# Substitutions in a nanobody against an HTH cro/C1-type protein

The target was an HTH cro/C1-type domain-containing protein from Gammaproteobacteria.

Target sequence: MLNKRFSERLNKELDNIGVPEATAERIEILSKLIKIPKFKAEALLNGITSPDEAVLKTLAQELEVNADWLIGKSDSKSGAH

Starting nanobody, numbered sequentially: QVQLVESGGGLVQAGGSLRLSCAASGFTQRILRMAWYRQAPGKQRELVAAIYVAGVTNYADFVKGRFTISRGNAKNTVYLQMNSLSVEDTAVYYCATTTRDPGGNAIQYWGQGTQVTVSS

Structure prediction before any mutation:
């Protein structure tokens, strides 16, 4: 499912940039970063939902990764080349 | 070359204040996160505060509103205003930054640290 690939890539990127692993902190930080309610941020982190287009665009911008990569539609993380 | 230089540490009495600074230079990519960590003797290094590119801040529970992280956007400088210091805050404070390399991988850089000593 694209939801699981998305959540795995999202969580790995948050790990890589140093966002705390503690669940409550990670939810709060993500909620603030992309300006969505905590319950929606939690759903994204747990692979329960996929981001809509606006949320996906914001995530890709804030994490500086390719949006299609993040949602699992591409293997290319960056626009390199 | 990338360089992080901390300053502002020193000896202060309990209840006092210090302001730490970290000047980041040599970065060619946007800095995604700047953070302060601390390490007391015999303890593991722990996050104190972080600030993300969007201005979002995060603080460890032990901060309890006493510290404020801020970013000088024009100079890639991060500050930690430390108020109401106690002996338990005695540690080496490290600046850390996270950026992307040309391949899109996250890279974290560390400063050498600045000593903060709080006396009773």
């Amino acid at each position: 499912m694209l939801n699981k690939r998305f959540s795995e890539r999202l969580n790995k990127e948050l790990d890589n940039i140093g966002v705390p692993e503690a669940t409550a902190e990670r939810i709060e930080i993500l909620s603030k970063l992309i300006k969505i309610p905590k319950f929606k941020a939690e759903a994204l982190l747990n692979g329960i939902t996929s981001p809509d287009e606006a949320v996906l665009k914001t995530l890709a911008q804030e994490l500086e990764v390719n949006a299609d990569w993040l949602i699992g539609k591409s293997d290319s993380k960056s626009g390199a080349h | 070359q990338v360089q992080l230089v901390e300053s502002g540490g020193g000896l202060v009495q309990a209840g006092g204040s210090l302001r730490l600074s970290c000047a980041a230079s040599g970065f060619t990519q946007r800095i995604l996160r700047m953070a302060w960590y601390r390490q007391a003797p015999g303890k593991q290094r722990e996050l104190v505060a972080a600030i993300y590119v969007a201005g979002v801040t995060n603080y460890a529970d032990f901060v309890k509103g006493r510290f404020t992280i801020s970013r000088g956007n024009a100079k890639n400088t991060v500050y930690l205003q430390m108020n109401s210091l106690s002996v338990e805050d005695t540690a080496v404070y490290y600046c850390a930054t996270t950026t992307r390399d040309p391949g899109g991988n996250a890279i974290q850089y560390w400063g050498q640290g600045t000593q903060v000593t709080v006396s009773s």

Every structure and binding outcome described here came from computation, not experiment.

Trial 1. Q29R added a positive charge at a CDR1 position of the binder that had no steady contact with the target. Predicted binding was essentially unaffected. The arginine found no lasting partner either, which probably explained the result, and the starting design remained the parent.

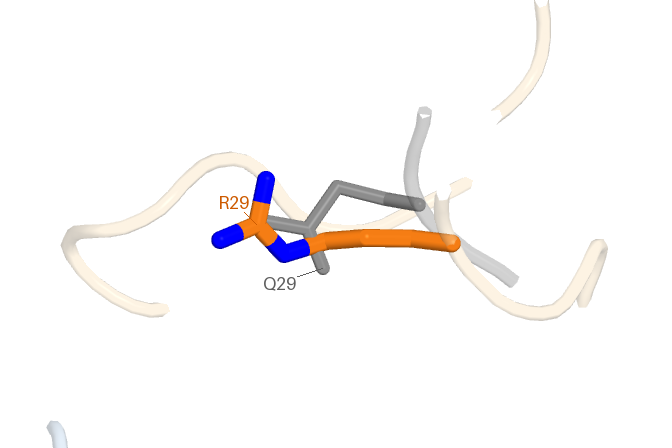
Q29R, with the old side chain gray and the new one orange; target residues, blue elsewhere, are too distant to appear. Here and below, any dashes link polar atoms that lie close in one sampled model; the text follows the consensus of the predictions, so the two can differ.

Trial 2. R30P in CDR1, V53S in CDR2 and P102R in CDR3 were made together. Binder R30 had formed a salt bridge with target E64, V53 had grazed target E62, and P102 had lacked a steady partner. Checked in silico, the set looked like an upgrade, and it became the parent. P30 still lay against target E64, S53 hydrogen-bonded to target E62, and R102 brushed target S78. A hydroxyl plausibly suited the acidic E62 better than valine had, but no substitution could be credited alone.

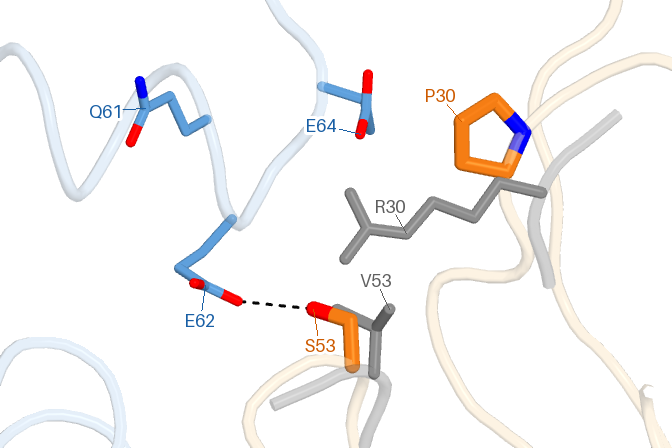
R30P and V53S, with target Q61, E62 and E64.

Trial 3. V56P replaced a CDR2 valine that rested against target K32 and L33. The computed interface was likely worse than that of the parent, which was kept. Proline retained only the K32 contact, suggesting a cost from lost hydrophobic packing or a constrained backbone.

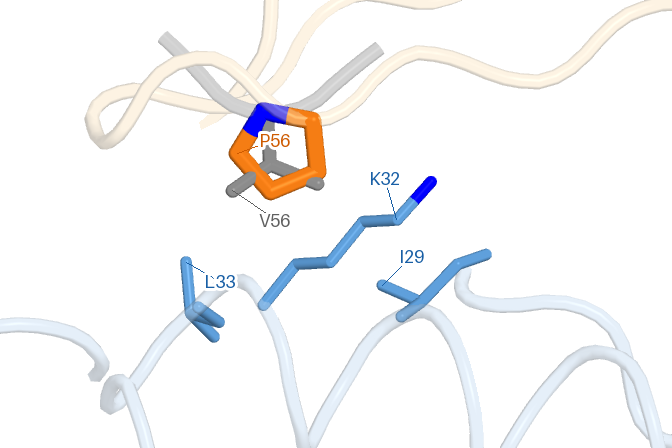
V56P, with target I29, K32 and L33.

Trial 4. A54W enlarged a CDR2 residue that lightly touched target L33 and E62. With the parent as the baseline, it sharply lowered predicted affinity and was discarded. Tryptophan packed against target L33, E62 and L63, but binder S53 lost its hydrogen bond and binder V56 lost its contact with L33. The bulky ring apparently made its contacts at its neighbours' expense.

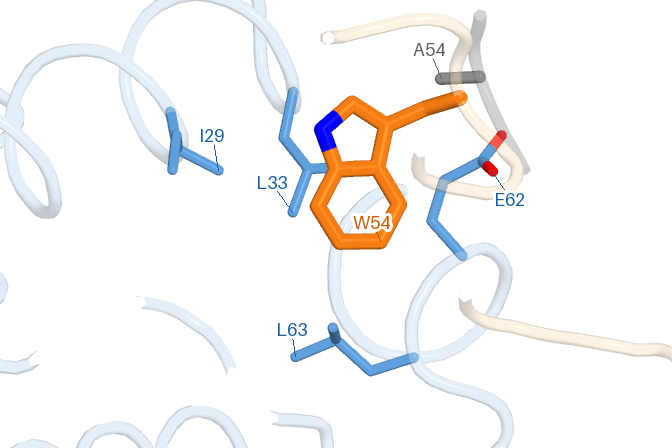
A54W, with target I29, L33, E62 and L63.

Trial 5. Q29R was paired with Y52F in CDR2. Binder Q29 had no steady contact, while Y52 lay against target V19 and I29. In the modelled complex, the pair enhanced affinity, and both were carried forward. R29 remained unengaged, whereas F52 contacted target I17, G18, V19 and L33; binder R33 lost its hydrogen bond to the G18 backbone. Since Q29R had been neutral in an earlier parent, the likelier cause was the removal of a hydroxyl from a largely nonpolar patch.

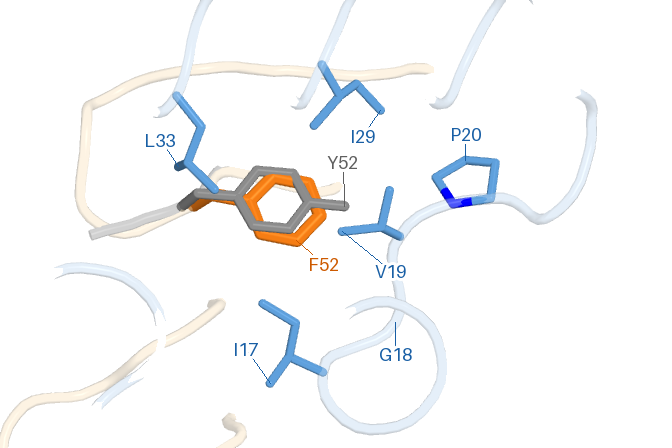
Y52F, with target I17, G18, V19, P20, I29 and L33.

Trial 6. F52K put lysine in place of the ring that touched target I17, G18, V19 and L33. In short, the prediction was much worse binding, and F52 stayed. The variant could not be placed reliably on the target, plausibly because burying a charge among nonpolar side chains is costly.

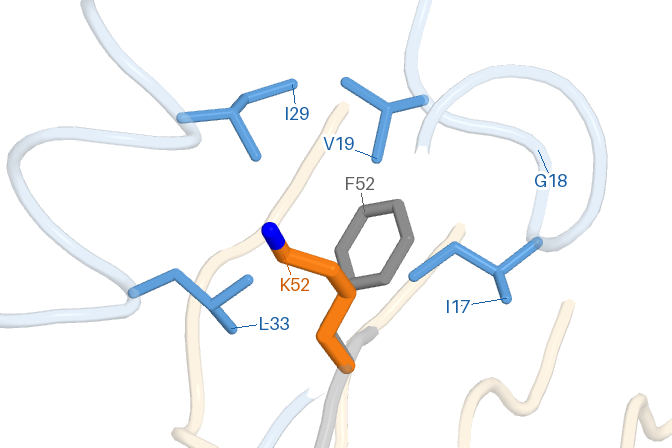
F52K laid onto the parent's pose, with target I17, G18, V19, I29 and L33.

Trial 7. V56W and R102Q changed a valine packed against target I29, K32 and L33 and an arginine that grazed target S78. Predicted binding suffered badly, and the pair was dropped. No dependable binding mode emerged. Tryptophan may have been too large to fit against the target helix, although its effect was not separated from that of R102Q.

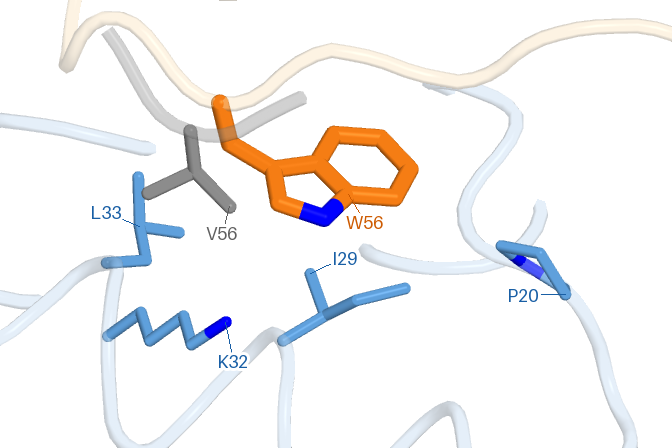
V56W, with target P20, I29, K32 and L33.

Trial 8. R33Y in CDR1 accompanied S53G. Binder R33 had rested on target G18, and S53 had hydrogen-bonded to target E62. In silico, this looked like a severe downgrade, so the parent stood. The variant's position on the target was uncertain. Glycine necessarily removed the bonding hydroxyl and tyrosine may have fitted poorly; either could have been responsible.

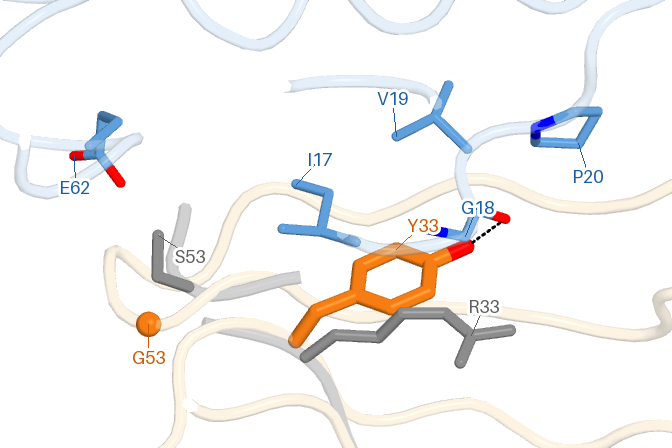
R33Y and S53G, with target I17, G18, V19, P20 and E62.

Trial 9. G104T added a side chain where CDR3 skimmed target K77 and S78. The computed interface was likely about equal to that of the parent, which was retained. Threonine packed against both residues, and its backbone hydrogen-bonded to K77. Elsewhere, target E64 gained a salt bridge with binder R29 but lost its contact with binder L32, so gains and losses may have cancelled.

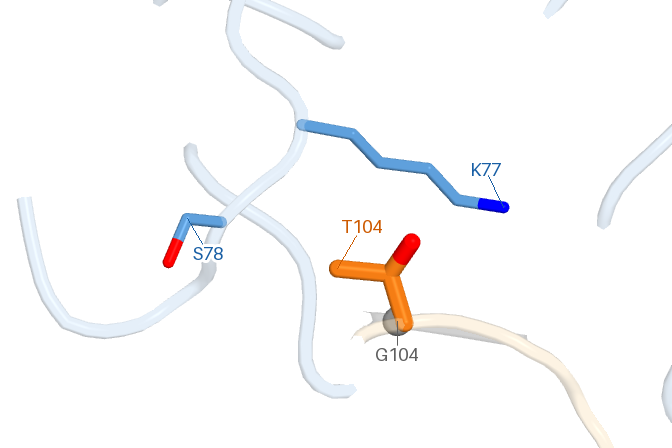
G104T, with target K77 and S78.

Trial 10. R100S and R102M removed two CDR3 arginines. R100 had formed a salt bridge with target E13 and a hydrogen bond to the target L63 backbone, despite lying near the positive target K77; R102 had only brushed target S78. Relative to the parent, predicted affinity fell steeply, and neither substitution was kept. No convincing complex was obtained. Loss of the R100 interactions seemed the likelier cause, though it was not tested alone.

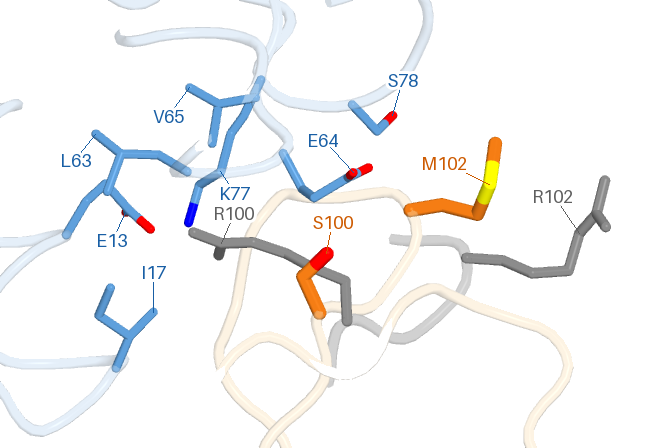
R100S and R102M laid onto the parent's pose, with target E13, L63, E64, K77 and S78.

Trial 11. F52L was combined with T98I in CDR3. F52 had covered target I17, G18, V19 and L33, while T98 had scarcely reached target N16 and I17. In the modelled complex, the change was roughly affinity-neutral and was not adopted. L52 made only glancing contacts, but I98 packed against target I17. Binder R33 and R100 gained hydrogen bonds to the target backbone at I17 and E64, respectively. Tighter packing at one site may have offset looser packing at the other.

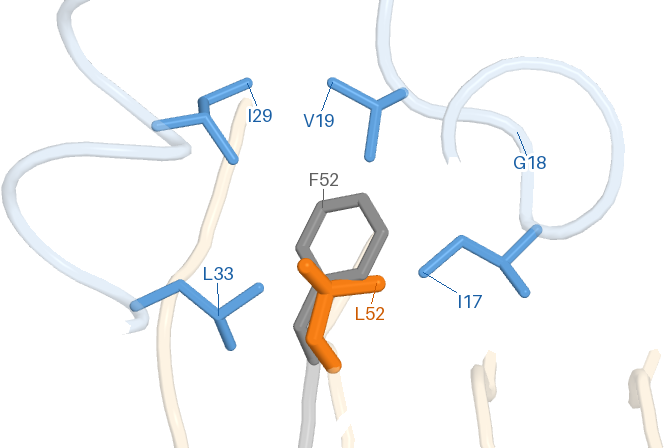
F52L, with target I17, G18, V19, I29 and L33.

Trial 12. T98I alone replaced the threonine at the edge of target N16 and I17. The prediction, in brief, was better binding, and this variant became the parent. I98 again packed against target I17, and binder R100 again bonded to the target E64 backbone. Isoleucine probably offered I17 a larger, more hydrophobic surface. The comparison also implied that F52L had cancelled this benefit in trial 11.

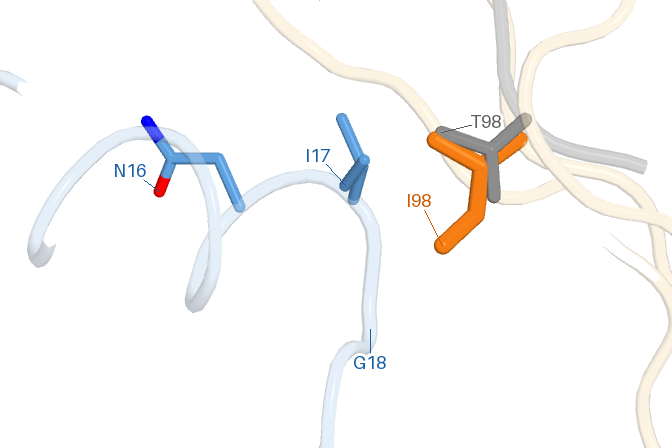
T98I, with target N16, I17 and G18.

Trial 13. R33Q and F52L altered an arginine now only grazing target I17 and G18 and a ring packed against target I17, G18, V19 and I29. Modelled binding suffered, and both were rejected. Q33 kept the same faint contacts, while L52 packed against only I17 and V19. Poorer coverage by leucine agreed with trial 11, although R33Q may have contributed.

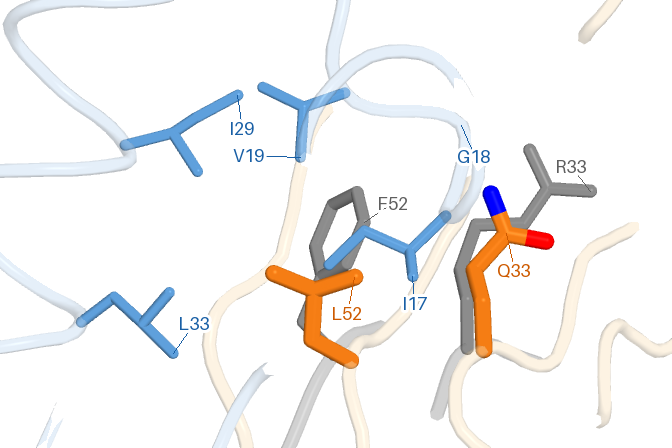
F52L and R33Q, with target I17, G18, V19, I29 and L33.

Trial 14. F52R was made with G103A and A106S in CDR3. F52 had occupied the target's nonpolar patch, G103 had no steady partner, and A106 had rested on target N16. Checked computationally, the trio looked like a major downgrade and was set aside. No reliable placement was found. A charge at binder position 52 was a plausible cause, as with lysine, but the other substitutions could not be excluded.

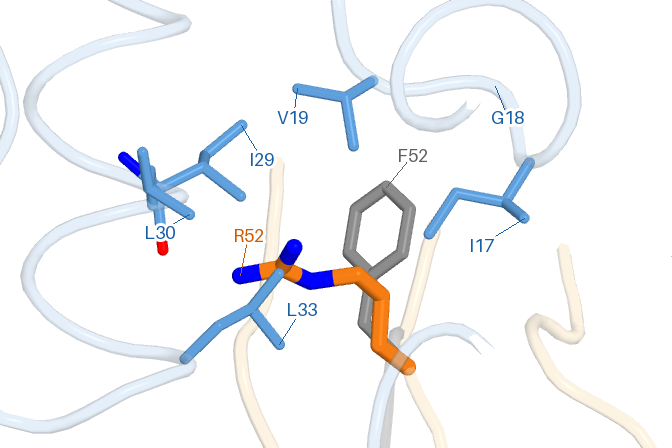
F52R laid onto the parent's pose, with target I17, G18, V19, I29, L30 and L33.

Trial 15. S53Q, N58I and R100E changed three polar residues. S53 had bonded to target E62; N58, in CDR2, had bonded to target E25 and touched target I29; and R100 had linked target E13 with the target backbone at L63 and E64. The computed interface was likely far worse than that of the parent, which was kept. The new contacts could not be assigned. Glutamate may have been repelled by target E13 and E64, and both CDR2 hydrogen bonds were also at risk.

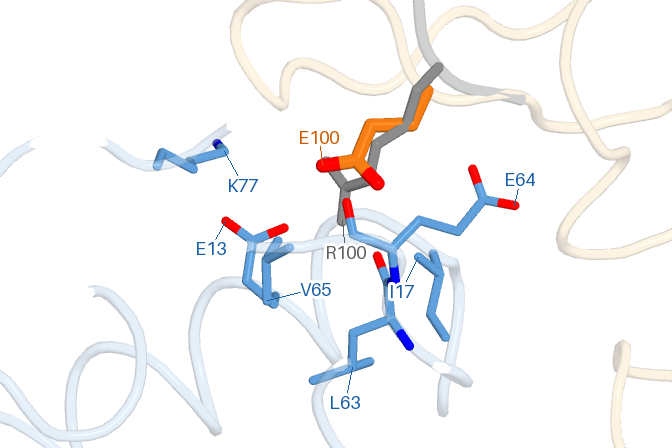
R100E laid onto the parent's pose, with target E13, L63, E64 and K77.

Trial 16. F52N and R100K replaced the ring on the nonpolar patch and the arginine bonded to target E13, L63 and E64. Against the parent, they greatly lowered expected affinity and were discarded. The model settled on no trustworthy arrangement. Asparagine is small and polar, and lysine keeps arginine's charge without its broad hydrogen-bonding group, so either might have weakened the interface.

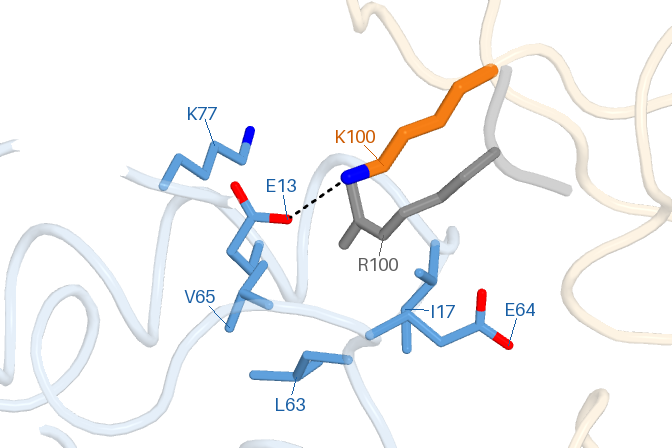
R100K, with target E13, L63, E64 and K77.

Trial 17. G103Y placed an aromatic ring at a CDR3 position without steady target contact. The change was predicted to be about affinity-neutral and was not carried forward. Tyrosine merely brushed target S78, probably too peripheral a contact to matter.

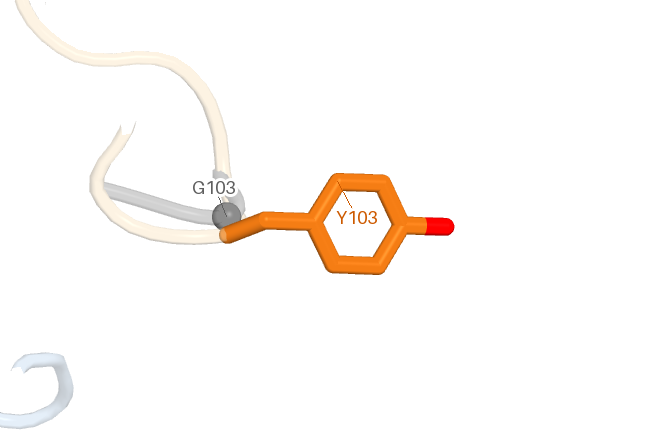
G103Y, with no target residue near enough to be drawn.

Trial 18. L32V shortened a CDR1 side chain packed against target I17 and E64. Put briefly, much worse binding was predicted, and leucine stayed. Valine kept both contacts, but binder F52 shifted from target I29 to target L33, and binder R100 lost its bond to the target E64 backbone. These indirect changes may have contributed, though they did not fully explain so large a loss.

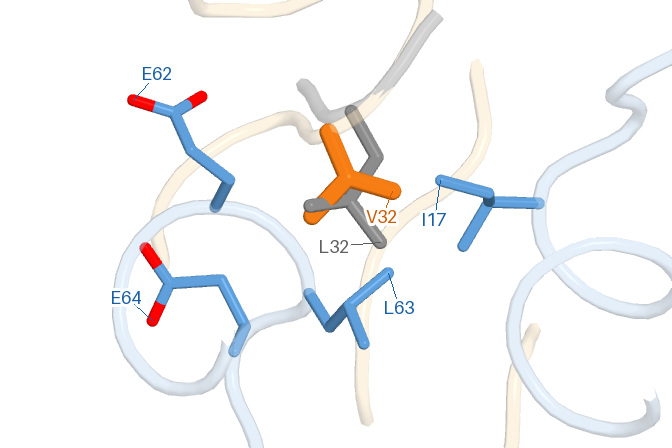
L32V, with target I17, E62, L63 and E64.

The best design came from trial 12 and carried Q29R, R30P, Y52F, V53S, T98I and P102R. It was predicted to bind far better than the starting nanobody, with moderate confidence in the modelled interface.

Final sequence: QVQLVESGGGLVQAGGSLRLSCAASGFTRPILRMAWYRQAPGKQRELVAAIFSAGVTNYADFVKGRFTISRGNAKNTVYLQMNSLSVEDTAVYYCATITRDRGGNAIQYWGQGTQVTVSS

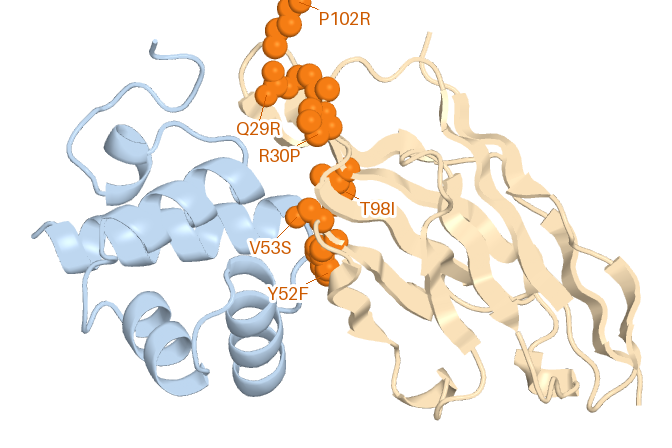
The final complex, with the target pale blue, the binder pale orange and the side chains that differ from the start as orange spheres.

The predictions favored a binder that covered the target's nonpolar surface at I17, V19, I29 and L33 with closely fitting hydrophobic side chains: phenylalanine at 52, isoleucine at 98, leucine at 32 and valine at 56. Around these, the favored design placed polar groups against the target's acids, with R100 meeting E13 and the L63 and E64 backbone, S53 meeting E62, and N58 meeting E25. Those three binder positions were changed only in combinations, so their individual importance was less certain.

The predictions disfavored charge or reduced nonpolar coverage at binder position 52, tryptophan at 54, proline at 56 and the shorter valine at 32, as well as the combinations that enlarged V56 or replaced R100. Single substitutions at the peripheral positions 29, 103 and 104 made little predicted difference.